A nanobody against a FeoA family protein

The target was a FeoA family protein from Nostocales: MFTPFSFTGCSLELLKPGEKGIIISCKTQDESIRKKLISMGITTGNSIILEQQFPSLIVKFNNISMTIDRQTARAIYVRVVDG

The starting design was a nanobody (VHH): QVQLQESGGGLVQAGGSLTLSCAVSGLTSSIKKIGWFRQAPGKEREFVAAINLSLGILYYTDSVKGRFTISRDNAKNTVFLQMNSLKPEDTAVYYCAAGERIHVRELSRPESWKYWGQGTQVTVSS

This is the structural model for those sequences.
């Protein structure tokens, strides 16, 4: 599985547990997902860590761990940062 | 108007479990979050966990992640904090709080929370 070369990053959903990324874009046509992104404070330029893939996605953002559904995570694109 | 009343505190041995309840009355549509803070003697009030009332997103501080679970009953009158694997460091007065705005960067700031309960003591013995 790979991120297309034309993109500078990958979907947050595809990170491995413990990986950190810098948010480069959020892409969605779904208003409910847009509201979740706003409520979570997800903005470009900030870092985010994927903490758990299963049974559900958990991310760490601004030193707060939060639950995130897979549809919302797919909308977030990150550049993975080397640990 | 909005009133919060904690219960379920007590004395428990390290490694034990306890469930706190927050009875909520007078909720208005302006309330966006309900959560828990704690304050140990000589320390500042510390964010523990919160729930986004409209979207159901759950938030946790690092020190309780994996051990504590925040939840809400189907009637939406009670918010719970399930505390497992308790440590002496969890000893504190636990406060239920409610706020009108939800911004992740401000969750840990007590001043972003408008309504507070009176607190319930949790003591974890070694």
């Amino acid at each position: 599985m790979f991120t297309p070369f034309s993109f500078t990053g990958c979907s947050l959903e595809l990170l491995k547990p413990g990986e950190k990324g810098i948010i480069i874009s959020c892409k969605t046509q779904d208003e409910s997902i847009r509201k979740k992104l706003i409520s979570m404070g997800i903005t470009t330029g900030n870092s985010i860590i994927l903490e758990q893939q299963f049974p559900s996605l958990i991310v760490k953002f601004n030193n707060i761990s939060m639950t995130i559904d897979r549809q919302t995570a797919r909308a977030i694109y990150v550049r993975v940062v080397d640990g | 108007q909005v009133q919060l009343q904690e219960s379920g505190g007590g004395l428990v041995q390290a490694g034990g479990s306890l469930t706190l309840s927050c009875a909520v009355s007078g909720l208005t549509s302006s309330i966006k979050k309900i959560g828990w803070f704690r304050q140990a003697p000589g320390k500042e009030r510390e964010f523990v966990a919160a729930i986004n009332l409209s979207l159901g997103i759950l938030y946790y501080t690092d020190s309780v992640k994996g051990r504590f679970t925040i939840s809400r009953d189907n009637a939406k009158n009670t918010v719970f904090l399930q505390m497992n694997s308790l440590k002496p460091e969890d000893t504190a007065v636990y406060y239920c709080a409610a706020g009108e705005r939800i911004h992740v960067r401000e969750l840990s700031r007590p001043e972003s929370w408008k309504y507070w309960g009176q607190g319930t003591q949790v003591t974890v013995s070694s």

The target site comprised helical residues, including Lys36, Ser39, Met40 and Thr72, strand residues, including Phe61 and Ile64 through Thr67, and nearby loops. Every structure and outcome here reflects a computed view of the interface, not a laboratory measurement. Numbering runs sequentially along each chain rather than by an antibody scheme. Mutated residues are always the nanobody's, the residues they touch are the target's, and each candidate was made from and compared with the best design so far.

The first candidate carried His103Arg in CDR3. The starting design had no reliable docked position, so the histidine had no assignable partners. For binding to the target, the mutation was predicted to be roughly neutral. The complex remained uncertain, and the starting design was kept.

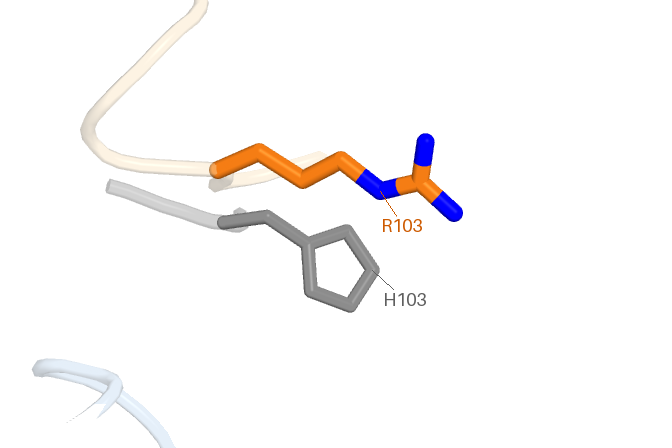
His103Arg, with the old side chain in gray and the new one in orange; target residues, blue in these close-ups, are too distant to be drawn. Only one of the repeated predictions is pictured each time, with dashes for its possible hydrogen bonds; the text follows the consensus of the predictions, so the two can differ.

The next candidate placed Leu58His in CDR2, where the leucine's contacts were equally unknown. For Leu58His, predicted binding was lower. No dependable pose emerged to explain why, and the mutation was dropped.

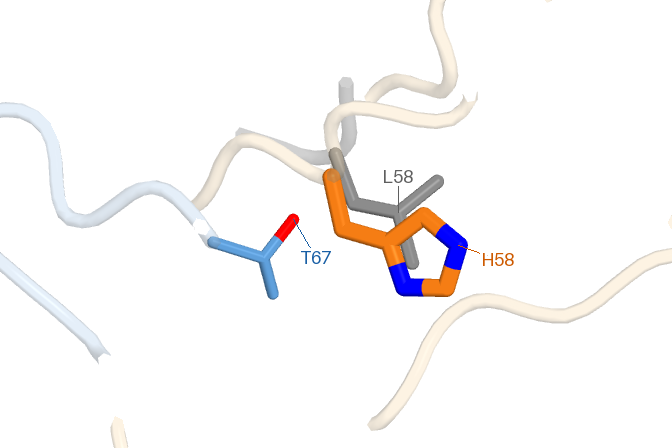
Leu58His near target Thr67.

Ile57Tyr put an aromatic ring at the neighboring position, also without established partners. In essence, it pushed predicted binding downward. The tyrosine could not be placed with confidence, so isoleucine stayed.

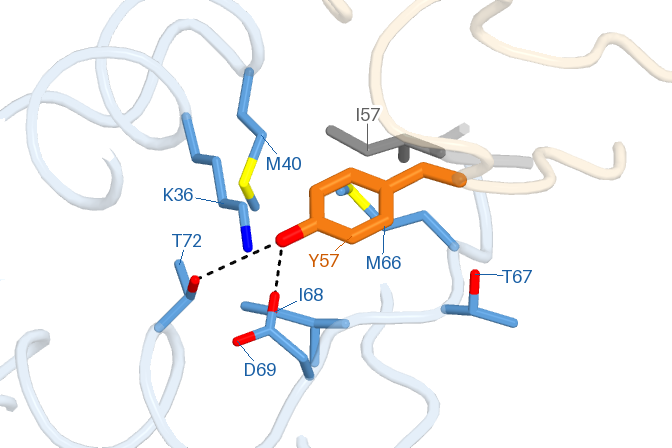
Ile57Tyr with target Lys36, Met40, Met66 through Asp69, and Thr72.

Tyr59Asn exchanged a CDR2 ring of undefined contacts for a small amide. Its computed effect on binding was to weaken it. Again there was no trustworthy interface to interpret, and the starting design stood.

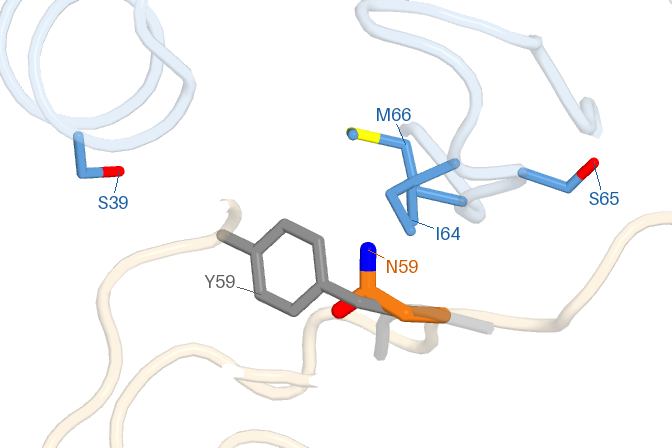
Tyr59Asn with target Ser39, Ile64, Ser65 and Met66.

One candidate combined Leu55Ser and Ile57Phe in CDR2 with Ile102Thr in CDR3, all replacing aliphatic residues with no settled contacts. In silico, the combination was expected to raise affinity greatly, and it became the best design so far. A defined complex appeared. Ser55 touched Lys36, Thr102 hydrogen-bonded to the backbone of Ser39, and Phe57 lay against Lys36, Met40, Met66, Ile68, Asp69 and Thr72. A ring spanning helix and strand, together with a polar anchor, could plausibly have fixed the pose, but this candidate could not apportion the credit.

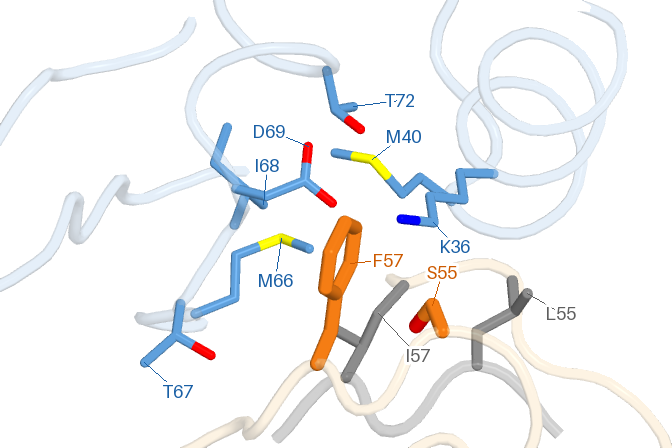
Ile57Phe and Leu55Ser with target Lys36, Met40, Met66 through Asp69, and Thr72.

His103Arg was then made in this background. The histidine hydrogen-bonded to the backbone of Ile38, shared a main-chain hydrogen bond with Ser39, and touched Ser39 and Gly41. The change helped predicted binding and was carried forward. Arg103 gave up the Ile38 bond, kept the main-chain bond and leaned on Met40. Elsewhere in CDR3, Thr102 gained a further hydrogen bond to Ser39, Arg105 reached Asn62, and Leu107 met Ile64. No salt bridge appeared, so the flexible arginine probably let the loop settle more closely, an advantage that may have required an already docked nanobody.

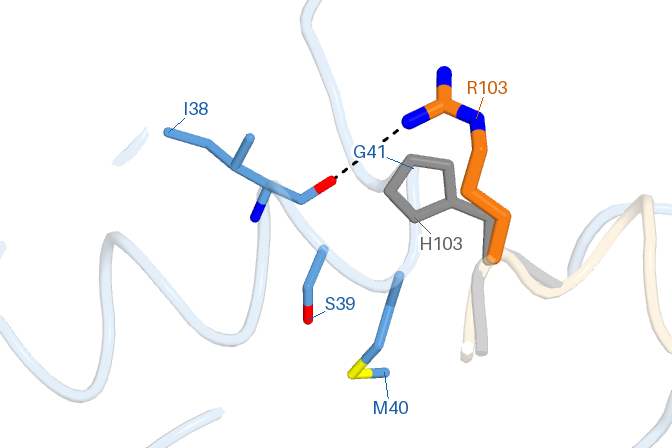
His103Arg with target Ile38, Ser39, Met40 and Gly41.

Phe57Ile restored the original residue where the ring now touched Lys36, Met40, Thr67, Ile68, Asp69 and Thr72. For binding, the reversion was predicted to be highly detrimental, and it was discarded. Isoleucine reached only Lys36, Met40 and Met66, and the nanobody's Arg105 lost Asn62. This isolated the value of Phe57, whose broad face apparently covered surface that a shorter, branched chain could not.

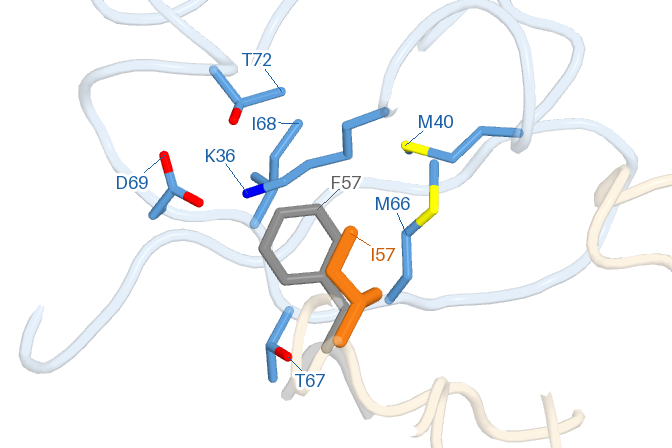
Phe57Ile with target Lys36, Met40, Met66 through Asp69, and Thr72.

Phe57Tyr, Tyr59Asp and Thr102Ile came together, altering that same ring, a tyrosine resting on Ile64 and Met66, and the threonine bonded to Ser39. For this set, computed binding was far lower, and none of it was kept. The pose became unreliable. An added hydroxyl, a charge beside nonpolar residues or the loss of the threonine's hydroxyl could each have contributed.

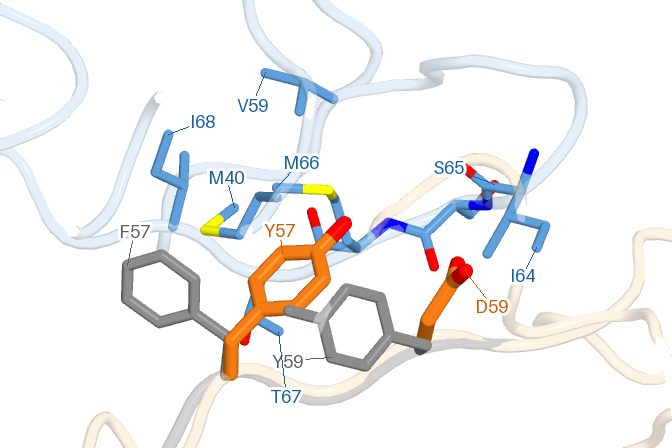
Phe57Tyr and Tyr59Asp laid onto the earlier design's pose, with target Met40, Val59 and Ile64 through Ile68.

Val104Asp changed a CDR3 residue that nestled among Met40, Phe61 and Ile64 and formed a main-chain hydrogen bond with Met40. The mutation drove predicted binding sharply downward, and valine was retained. No well-defined complex survived, probably because a carboxylate pays heavily for leaving water to enter a hydrophobic patch.

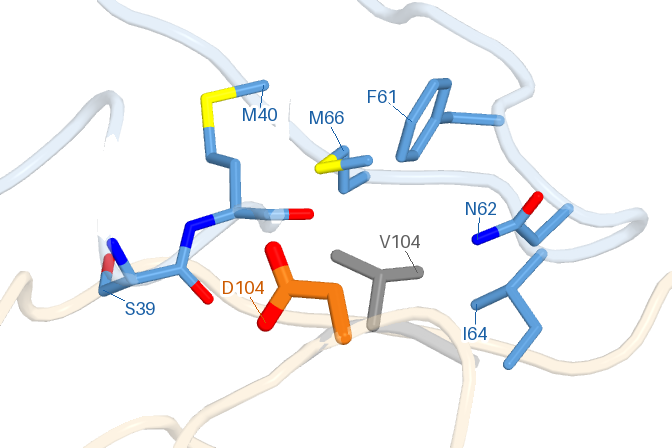
Val104Asp with target Ser39, Met40, Phe61, Asn62, Ile64 and Met66.

Val104Trp offered the same patch a much larger nonpolar side chain. What it did to modelled binding was weaken it, so it was set aside. Trp104 kept the main-chain bond but lay on Phe61 and Asn62, leaving the packing with Met40 and Ile64. The nanobody's framework gained contacts with target Asn63 and Glu51, while Thr102 lost a bond to Ser39, Arg103 left Met40, and Arg105 left Asn62. The indole seemed too bulky to fit without disturbing its neighbors.

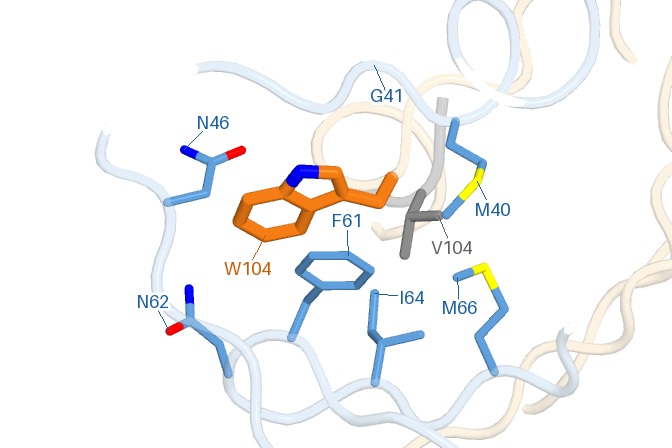
Val104Trp with target Met40, Gly41, Asn46, Phe61, Asn62, Ile64 and Met66.

Another candidate joined Gly56Thr, Val104Ile and Arg105Gly. The glycine only grazed Thr67, the valine occupied its hydrophobic patch, and the arginine touched Asn62. In silico, these mutations were expected to lower affinity greatly, and they were rejected. The docking became uncertain. Crowding at 56 or 104, or a looser CDR3, might have been responsible, but no single cause could be separated.

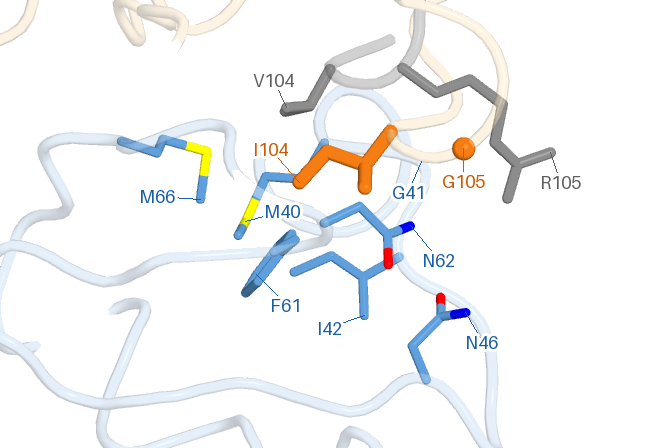
Val104Ile and Arg105Gly with target Met40, Gly41, Ile42, Asn46, Phe61, Asn62 and Met66.

Tyr59Asp was then made alone, replacing the ring on Ile64 and Met66. The change hurt predicted binding severely and was not kept. The nanobody no longer docked convincingly. Removing nonpolar cover and adding a charge there probably explained this, and could have sufficed to undo the earlier combination containing it.

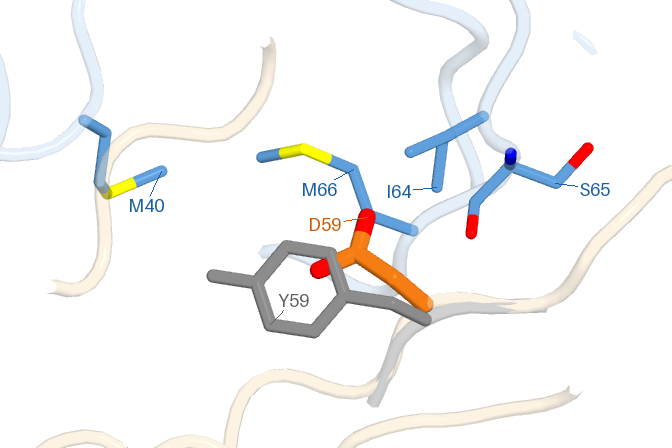
Tyr59Asp laid onto the earlier design's pose, with target Met40, Ile64, Ser65 and Met66.

Gly56Ala, Thr102Asp and Val104Thr together changed the glycine near Thr67, the hydrogen-bonding partner of Ser39, and the valine among Met40, Phe61 and Ile64. For binding, the trio was computed to be strongly detrimental, and the best design so far stood. No secure pose remained. Threonine has valine's shape but brings a hydroxyl to a nonpolar site, a plausible cost that could not be distinguished from the other mutations.

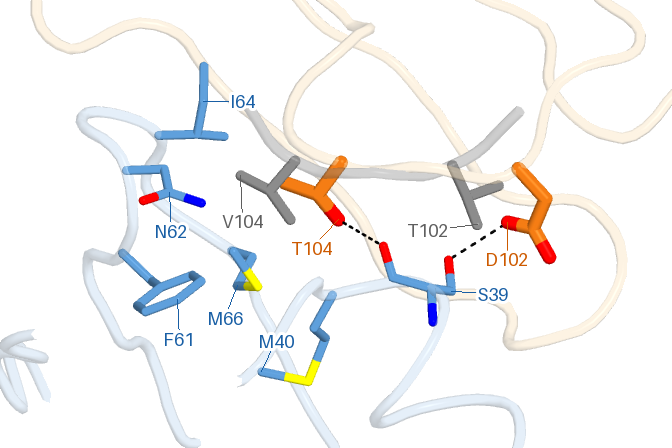
Val104Thr and Thr102Asp with target Ser39, Met40, Phe61, Asn62, Ile64 and Met66.

Tyr59Phe removed only the hydroxyl from the ring against Ile64 and Met66. For Tyr59Phe, predicted binding was much higher, and this candidate became the best design so far. Phe59 touched the same residues, so the contacts did not explain the gain. The tyrosine hydroxyl had made no hydrogen bond to the target and may have been costly to bury, a reading consistent with the poorer results for asparagine and aspartate.

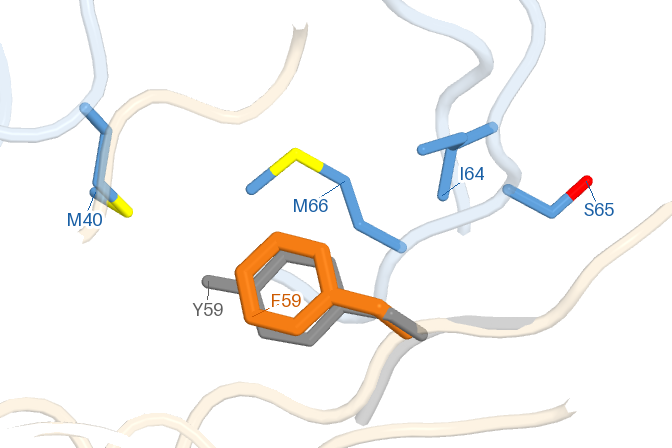
Tyr59Phe with target Met40, Ile64, Ser65 and Met66.

Val104Trp was repeated with Phe59 present, the valine still lying among Met40, Phe61 and Ile64. Here it pushed modelled binding steeply downward and was again discarded. Trp104 kept its main-chain bond and reached Ile42, Ile48, Val59, Lys60, Phe61, Ile64 and Met66, and a few contacts formed elsewhere. In CDR2, however, Leu58 lost its packing and a hydrogen bond with Thr67, and Phe57 lost Asp69. The tryptophan's wider reach apparently came at the expense of the fit along the target's strand.

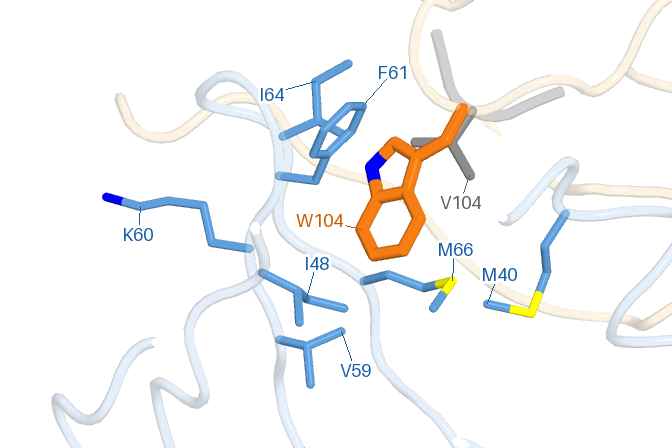
Val104Trp with target Met40, Ile48, Val59, Lys60, Phe61, Ile64 and Met66.

Leu58Met, Arg103Thr and Val104Ala were made together. Leu58 lay against Thr67 and bonded to it through the backbone, Arg103 engaged Ser39 and Met40, and Val104 filled its patch. Their predicted effect on binding was to weaken it greatly, and they were dropped. The pose lost definition. Shorter side chains at 103 and 104 may have left Met40 poorly covered, although none of these mutations was tested alone.

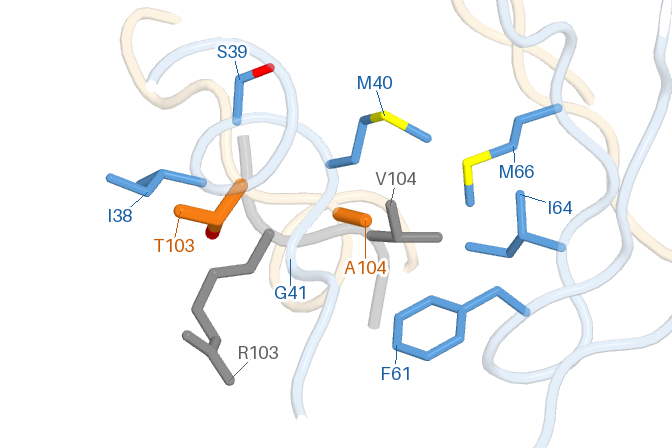
Val104Ala and Arg103Thr with target Ile38 through Gly41, Phe61, Ile64 and Met66.

The best design overall carried Leu55Ser, Ile57Phe, Tyr59Phe, Ile102Thr and His103Arg. It had a confidently modelled interface and was predicted to bind far better than the start.

Its sequence was: QVQLQESGGGLVQAGGSLTLSCAVSGLTSSIKKIGWFRQAPGKEREFVAAINLSSGFLFYTDSVKGRFTISRDNAKNTVFLQMNSLKPEDTAVYYCAAGERTRVRELSRPESWKYWGQGTQVTVSS

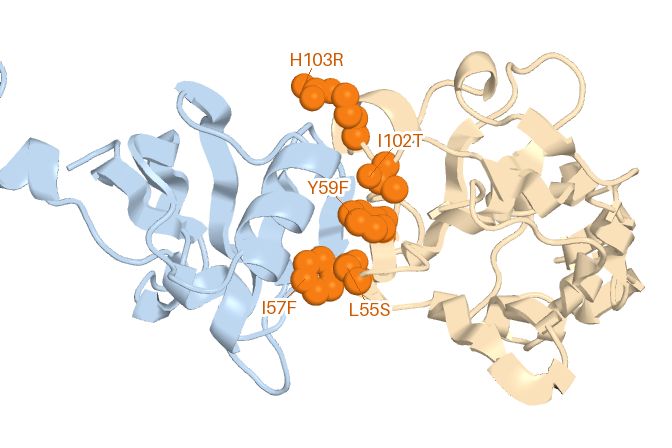
The final complex, with the target in pale blue, the nanobody in pale orange, and side chains that differ from the start as orange spheres.

The predictions favored a binder that covered the target's Met40, Phe61, Ile64 and Met66 with well-fitted nonpolar groups, framed by backbone hydrogen bonds. In the nanobody, Leu58 and Tyr60 paired with the backbone of target Thr67 and Ser65, while Arg103 and Val104 did so with Ser39 and Met40. Framework Phe47 and CDR3 Leu107 added cover over target Ile64. At the edge, the nanobody's Asp62 and Lys65 formed salt bridges with target Lys60 and Glu51, respectively, although Asp62 also lay near the like charge of Glu51.

The favored side chains were phenylalanine at binder positions 57 and 59, compact hydrophobic valine at 104, and arginine over histidine at 103 once the pose was established. Threonine at 102 supplied hydrogen bonds to Ser39, but neither it nor Ser55 was tested alone. The predictions argued against a smaller aliphatic residue at 57, polar groups at 59, charge or great bulk at 104, and extra contacts gained by displacing those already in place.